Substitutions in a minibinder against the CEP41 B rhodanese domain

The target is the rhodanese domain of centrosomal protein of 41 kDa B from Xenopus laevis.

Target sequence: EDCPFLLLDVRDRDSYDQCHIVGARNYPTAMLSRTMNPFTSEILEYRNAHGKIIILYDEDERIASQAATTMCERGFENLFMLSGGLKVISQKFPQGLT

Starting binder: SLRERHRIVSKKGIFTVIQITIERDGKTYTSPLLARKFRLKGDELTEEEKKLKEEIEEEYKNLYVYREN

The predicted pose of the binder on its target:
């Protein structure tokens, strides 16, 4: 069964490797900034897909907001940001991190 | 072993409550999380949106923390 949301951790790879939400994909801003093929096939699958959303997060929403701006300018209309970012989750729901 | 099951629980205005459920070594951990729709014209919440957020947070009293065995 398809997951109704795609969870993207927009922090750098080192931060992602240390700790991230279970099920999240790493999509660092360096990848989004590429001239050629900035979007993975999975991201394109979720782009504006009916019944699906893309959720971005970082430590505190700042980098996620920048990434969301860029993606929205590229035609993404189903972007969400995780409220409070990883700081809140690490304090209140550490069991959801790996 | 580690497995996840994630779903959308609620959509209210610009807010979506998702549920993250993780099964780790025979134990199940689940938590609702709050997501907000990104808008290109700034992130400031209106007074109505602030009130709605507070209502959602009250409805989900353990937002970000929920355990189940």
């Amino acid at each position: 069964e398809d997951c109704p949301f795609l969870l993207l951790d927009v922090r750098d790879r080192d931060s992602y490797d240390q700790c991230h939400i279970v099920g999240a994909r790493n999509y660092p801003t360096a990848m989004l900034s590429r001239t050629m093929n900035p979007f993975t096939s999975e991201i394109l699958e979720y782009r504006n897909a009916h019944g699906k959303i893309i959720i971005l997060y970082d430590e505190d929403e700042r980098i996620a907001s920048q990434a969301a701006t860029t993606m929205c300018e590229r035609g993404f209309e189903n972007l969400f940001m995780l409220s409070g970012g990883l700081k809140v989750i690490s304090q209140k729901f550490p069991q959801g991190l790996t | 072993s580690l497995r996840e099951r994630h779903r959308i629980v609620s959509k209210k205005g610009i807010f979506t409550v998702i549920q993250i459920t993780i099964e780790r070594d025979g134990k199940t951990y689940t938590s609702p999380l709050l997501a907000r729709k990104f808008r290109l014209k700034g992130d400031e919440l209106t007074e109505e949106e602030k009130k709605l957020k507070e209502e959602i947070e009250e409805e989900y009293k353990n937002l970000y923390v929920y355990r189940e065995n």

Every structure and outcome here is a computational prediction, and none comes from an experiment.

The first round changes binder histidine 6 to glutamine, and predicted affinity is about the same. On the first strand, the histidine packs against target Phe5 and hydrogen bonds to the backbone of target Val22. Glutamine gives up that bond but keeps Phe5 and reaches target Cys3, apparently an even trade. The starting design remains the template, the best design so far and the one on which each round builds.

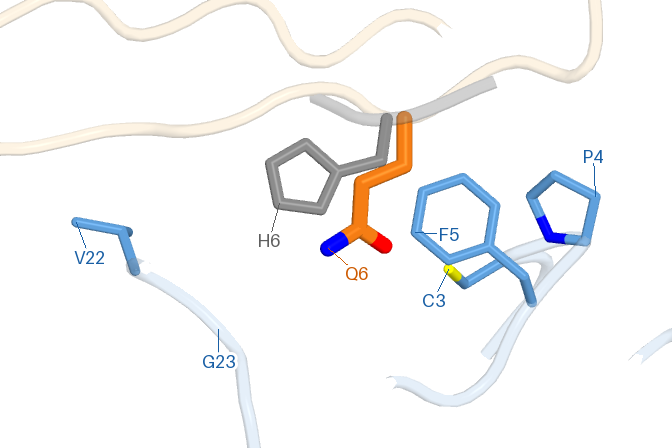
Histidine 6 to glutamine near target Cys3, Phe5 and Val22, with the old side chain gray, the new one orange and target residues blue. These views use one predicted model apiece and draw its polar contacts as dashes; a bond that most other predictions lack is treated as absent in the text.

Next, serine 31 to alanine also leaves predicted affinity essentially unchanged. This third-strand serine rests on target Phe93, and alanine does the same while adding target Leu97. The hydroxyl seems dispensable against this greasy surface, but serine stays.

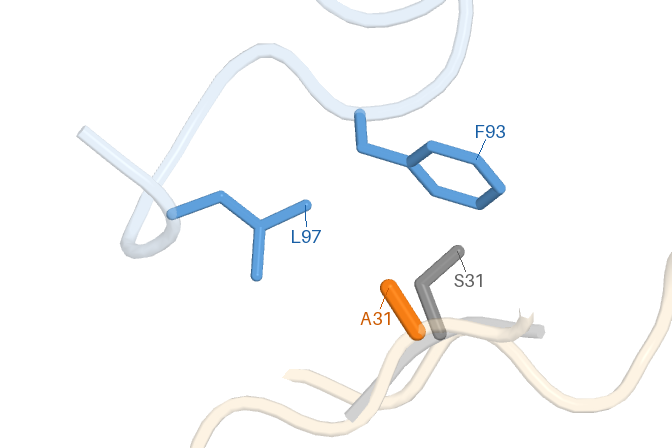
Serine 31 to alanine beside target Phe93 and Leu97.

Glutamate 4 to aspartate makes no real difference to predicted affinity. The shorter side chain leaves target Val22 and only grazes the target's Glu1 and Asp2, suggesting that the original contact contributes little. The template is unchanged.

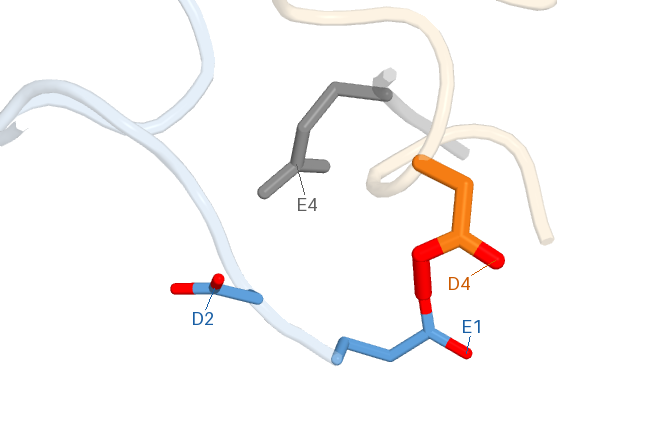
Glutamate 4 to aspartate near target Glu1 and Asp2, with the old binder laid onto the new pose.

Round four combines histidine 6 to glutamine, lysine 37 to arginine, lysine 41 to glutamate and aspartate 43 to asparagine. Predicted affinity is higher, and this becomes the template. Binder Arg37 keeps the lysine's packing on target Phe80 and adds a hydrogen bond to the backbone of target Glu77, a job that suits its long reach and guanidinium group. In the following loop, Asn43 settles against target Met81, which the aspartate only brushed, while position 41 has no lasting contact either way. Gln6 behaves as it did alone, so the gain probably involves the other substitutions, though none is isolated.

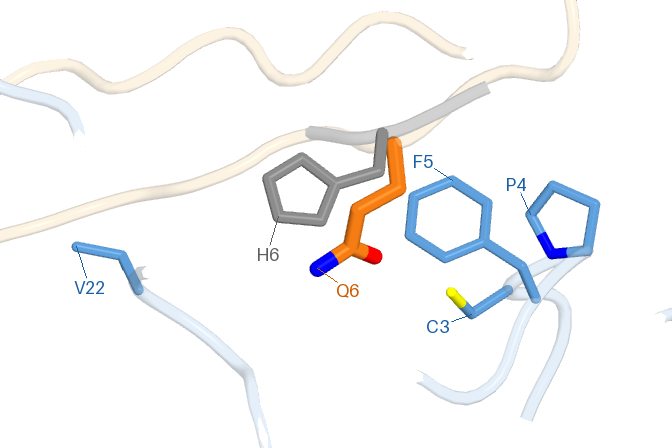
Histidine 6 to glutamine with target Cys3, Pro4, Phe5 and Val22.

With arginine 24 to asparagine, leucine 34 to threonine, alanine 35 to tryptophan and tyrosine 64 to isoleucine, predicted affinity is far lower. Binder Ala35 sits against target Ile55 and Phe80, amid the stretch where the third strand pairs with the target's backbone. Tryptophan reaches further, to target Leu7, Ile21 and Tyr57, but the pose shifts, perhaps to make room for the ring. Meanwhile Thr34 loses side-chain packing on target Ser83, Ile64 loses the tyrosine's contacts with target Phe93 and Gln95, and Asn24 bonds to the backbone of target Gly96 instead of Thr98. Any of these could contribute, and none is kept.

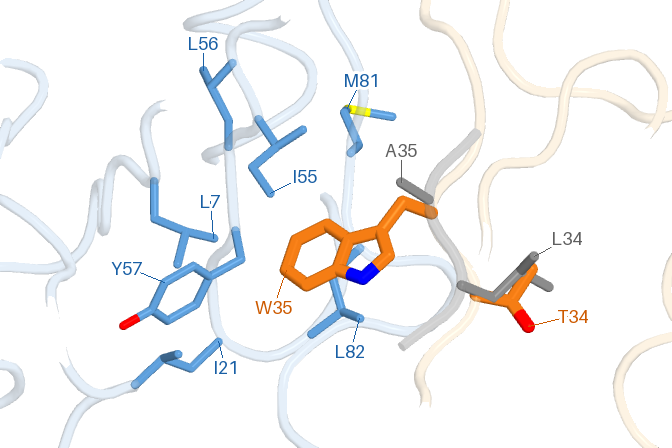
Alanine 35 to tryptophan and leucine 34 to threonine, with target Leu7, Ile21, Ile55, Tyr57 and Leu82.

Round six takes isoleucine 18 to tyrosine, serine 31 to leucine, alanine 35 to isoleucine and arginine 37 to phenylalanine. Predicted affinity is lower, so the template stands. Tyr18, on the second strand, adds target Ile53 to its contacts with Phe5 and Ile55, and Ile35 adds target Leu82. Yet the pose moves again, Leu31 comes away from target Phe93 and Leu97, and binder Ile8 loses its packing. Phe37 also cannot make the hydrogen bond to target Glu77. Extra bulk may be prying apart a face that already fits.

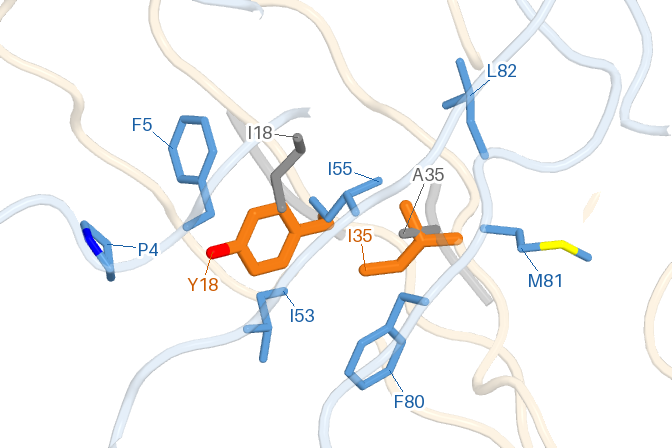
Alanine 35 to isoleucine and isoleucine 18 to tyrosine, with target Phe5, Ile53, Ile55, Phe80 and Leu82.

Isoleucine 14 to threonine, leucine 34 to phenylalanine, arginine 36 to isoleucine and phenylalanine 38 to tyrosine together give a much lower predicted affinity and are discarded. The backbone hydrogen bonds survive, but Ile36 cannot make the arginine's salt bridge with target Glu61, and Phe34 no longer packs on target Ser83. Tyr38 occupies the same pocket, formed by target Ala68, Thr69, Cys72, Leu79 and Met81, and adds a hydrogen bond to Thr69. Position 14 scarcely meets the target either way. The lost charge pair is a plausible cause, though a hydroxyl in a largely nonpolar pocket could also be costly.

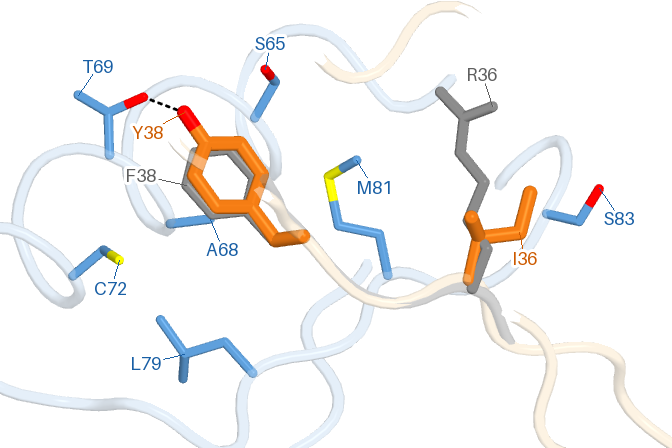
Phenylalanine 38 to tyrosine and arginine 36 to isoleucine, with target Ala68, Thr69, Cys72, Met81 and Ser83.

Round eight brings isoleucine 14 to valine, leucine 33 to tyrosine, alanine 35 to glycine and phenylalanine 38 to isoleucine. Predicted affinity falls sharply, and the variant is dropped. No reliable pose emerges, so only the old contacts offer clues. Binder Leu33 nestles among target Leu82, Ile89, Phe93 and Leu97, where tyrosine may be too large. Glycine removes the methyl group facing target Ile55 and tends to destabilize strands, and isoleucine may underfill the pocket that holds binder Phe38.

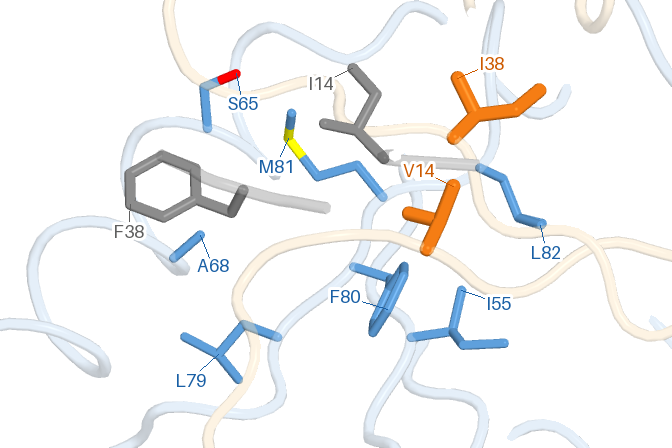
Phenylalanine 38 to isoleucine and isoleucine 14 to valine, laid onto the earlier pose, with target Ala68, Leu79, Phe80 and Met81.

For isoleucine 18 to glutamine, serine 31 to lysine, proline 32 to isoleucine and leucine 34 to glutamate, predicted affinity is far below the template's. Again the binder cannot be placed with confidence. In the template, Ile18 covers target Phe5 and Ile55, Ser31 and Pro32 lie on target Phe93, and Leu34 packs on target Ser83. Polar and charged groups would be expensive to bury on this mostly hydrophobic surface, which may explain the result. Nothing carries forward.

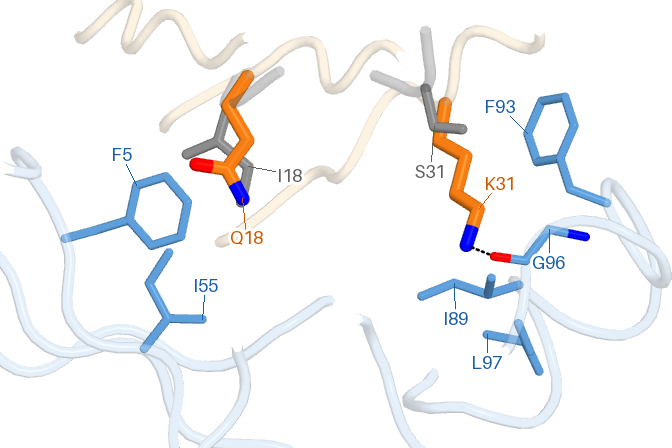
Serine 31 to lysine and isoleucine 18 to glutamine, with target Phe5, Ile55, Phe93 and Leu97.

Changing glutamine 6 to tyrosine leaves predicted affinity about level. The ring touches target Cys3 and Phe5 just as glutamine does, while binder Ile20 and Ile22 lose some packing. An aromatic group appears to offer no net benefit here, and glutamine stays.

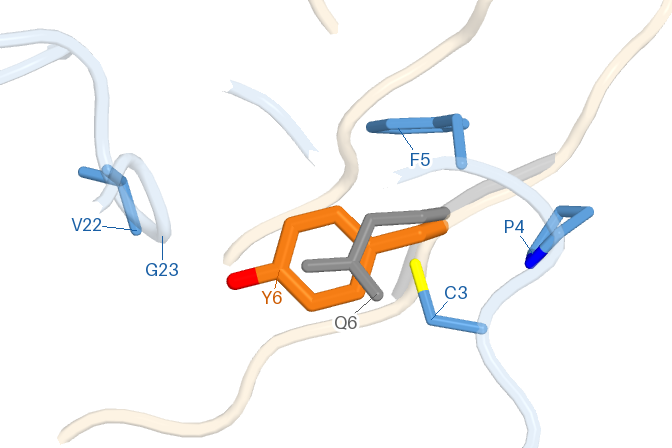
Glutamine 6 to tyrosine beside target Cys3, Pro4 and Phe5.

Round eleven changes only arginine 36 to leucine, and predicted affinity is much lower. The backbone still bonds to target Met81, but the salt bridge to target Glu61 is gone and the pose shifts, with binder Ile20 and Ile22 leaving target Leu97. A long, positive side chain seems to help hold the binder in place. This could also account for much of the loss with isoleucine here in round seven. The arginine is retained.

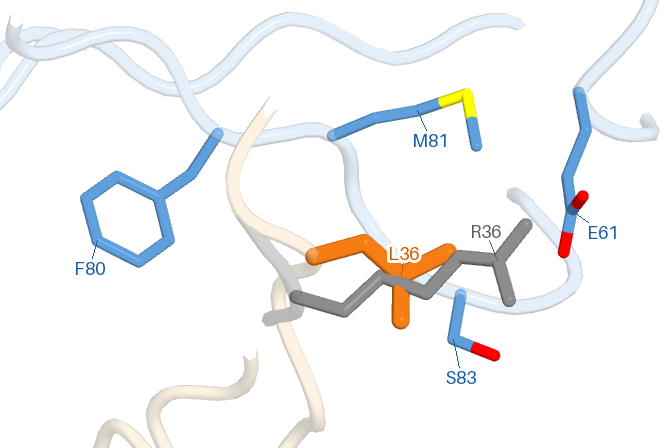
Arginine 36 to leucine, with target Glu61, Met81 and Ser83.

Trimming isoleucine 8 to valine lowers predicted affinity. On the first strand, the isoleucine spans target Pro4 and Ile53, whereas valine, one carbon shorter, reaches only Pro4. Binder Ile20 also slips off target Phe5. The extra reach probably completes this hydrophobic cluster, and the template keeps it.

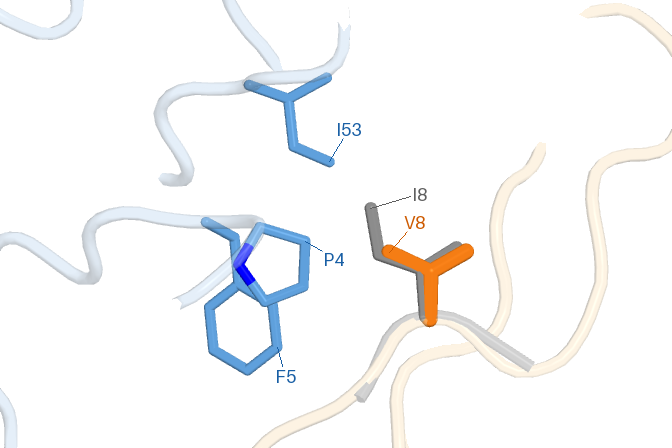
Isoleucine 8 to valine, with target Pro4, Phe5 and Ile53.

Predicted affinity is also lower for isoleucine 14 to lysine, which is set aside. Both side chains merely skim target Phe80 from a loop, so the local contacts do not explain the result. Further away, binder Ile22 loses target Val22, and binder Tyr29 loses target Gln95 and Gly96, so the effect may be indirect.

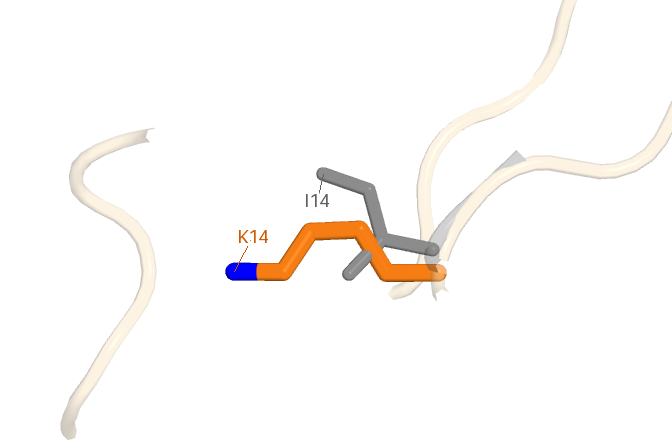
Isoleucine 14 to lysine, with no target residue close enough to be drawn.

With glutamine 6 to arginine, predicted affinity hardly moves and the template holds. Arginine lies against the same target residues, Cys3 and Phe5, and forms no salt bridge. Histidine, glutamine, tyrosine and arginine all serve about equally, which suggests a permissive site.

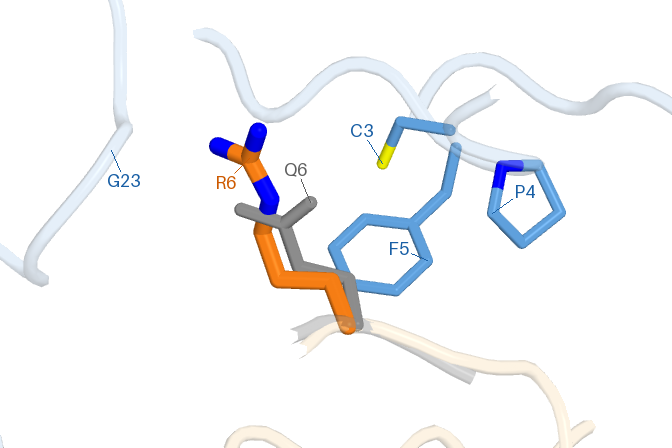
Glutamine 6 to arginine beside target Cys3, Pro4 and Phe5.

Round fifteen makes isoleucine 18 to tyrosine, leucine 34 to glutamine, arginine 36 to isoleucine and arginine 37 to phenylalanine. Predicted affinity is far lower, and the set is not adopted. There is no dependable pose to inspect, but the new side chains could make neither the salt bridge to target Glu61 nor the hydrogen bond to target Glu77. Losing binder Arg36 was very costly alone, so this result says little about the other substitutions.

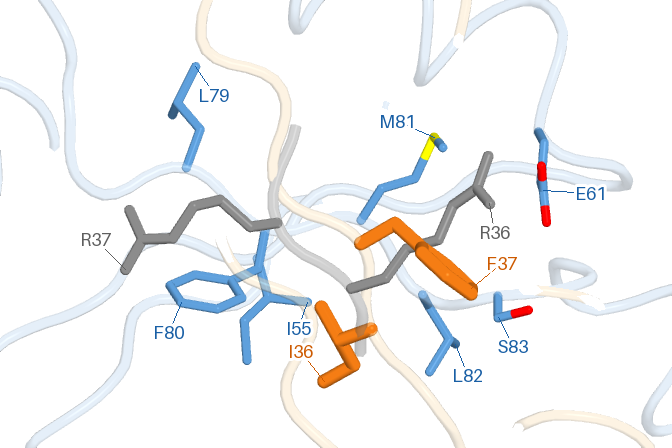
Arginine 36 to isoleucine and arginine 37 to phenylalanine, with target Glu61, Phe80 and Met81.

Shortening binder isoleucine 22 to valine gives a higher predicted affinity, and the variant becomes the template. This second-strand residue keeps its contact with the target's own Val22 and exchanges target Leu97 for Gly96. Valine is still hydrophobic and well suited to a strand, and its smaller size may fit better beside this target loop, although so modest a change in contacts does not establish the cause.

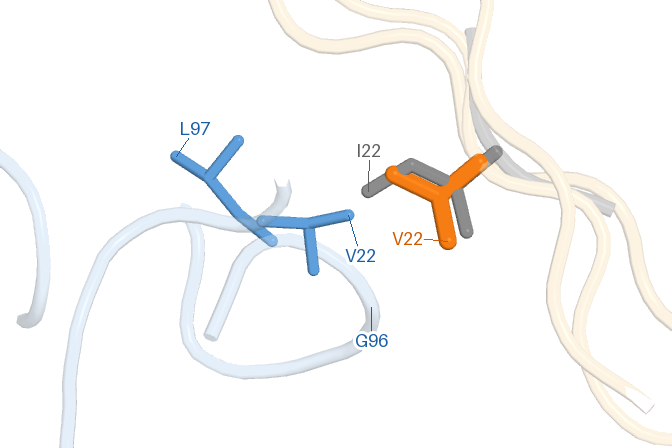
Binder isoleucine 22 to valine, with target Val22, Gly96 and Leu97.

Glutamate 4 to histidine produces no clear change in predicted affinity. Histidine keeps target Val22 and adds target Gly23, and elsewhere binder Glu57 forms a salt bridge with target Lys92. Neither addition brings an evident gain, so glutamate remains at another seemingly tolerant position.

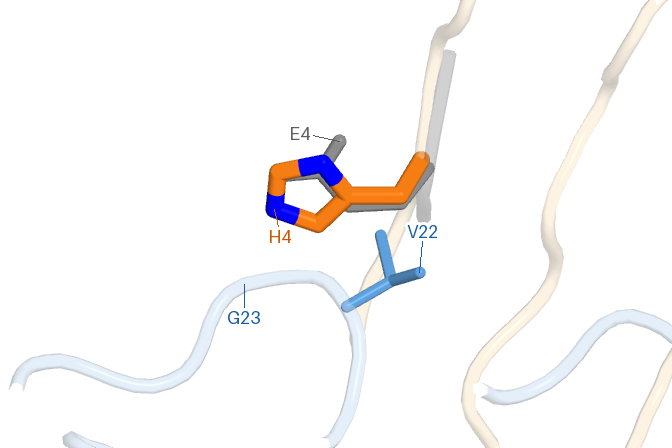
Glutamate 4 to histidine beside target Val22 and Gly23.

Round eighteen combines valine 22 to isoleucine, leucine 33 to alanine, leucine 34 to valine and leucine 40 to methionine. Predicted affinity is lower, and the template stands. Ala33 keeps only target Ile89, giving up Leu82, Phe93 and Leu97. Binder Ile22 now lies against target Ile21, Ile89 and Phe93, perhaps moving toward the vacated space. Val34 retains its contacts with target Ser83, as Met40 does with target Thr69 and Cys72. Undoing the previous gain and hollowing out position 33 are both plausible causes.

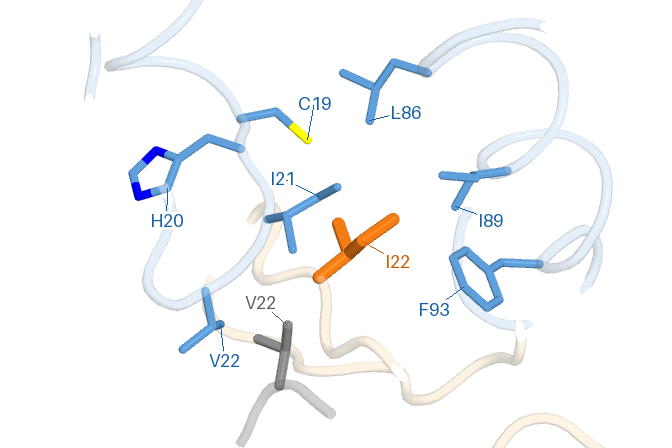
Binder valine 22 to isoleucine near target Ile21, Val22, Ile89 and Phe93, with the old binder laid onto the new pose.

The best design overall comes from round sixteen. It carries Gln6, Val22, Arg37, Glu41 and Asn43, and has a confidently modelled interface and a higher predicted affinity than the start.

Final binder: SLRERQRIVSKKGIFTVIQITVERDGKTYTSPLLARRFRLEGNELTEEEKKLKEEIEEEYKNLYVYREN

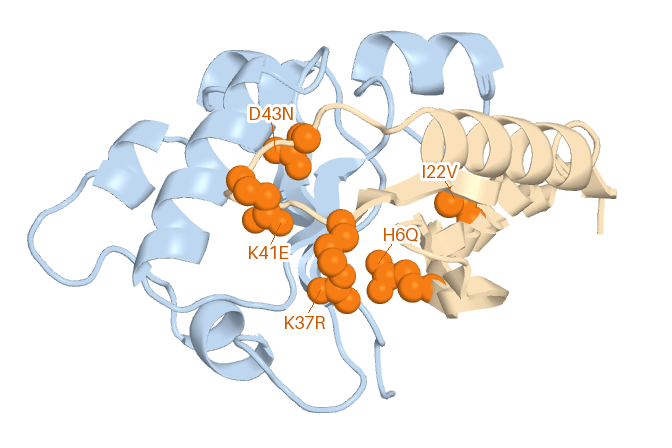
The final complex, with the target pale blue, the binder pale orange and side chains that differ from the start as orange spheres.

The predictions favor a binder whose backbone pairs with target Leu79, Met81 and Ser83, through binder positions 38, 36 and 34, and whose nonpolar side chains fit the surrounding surface closely. Binder Ile8 is preferred to valine for reaching target Ile53, while valine is preferred at binder position 22. The best design also keeps Ile18 over target Phe5 and Ile55, Leu33 in the cluster around target Ile89, Phe38 in the pocket by target Cys72, and small residues at 31 and 35. Evidence for these latter choices comes mostly from combined substitutions and is less certain.

Among polar residues, arginine is strongly favored at binder position 36, near target Glu61, although the salt bridge is not a steady feature of the final model. Arginine at 37 adds a bond to the target's backbone and belongs to a favorable combination. Binder positions 4 and 6 tolerate variety. The predictions argue against replacing Arg36 with an aliphatic residue or placing lysine at 14, and more tentatively against adding bulk or charge to the hydrophobic face, or shrinking the side chains that fill its pockets.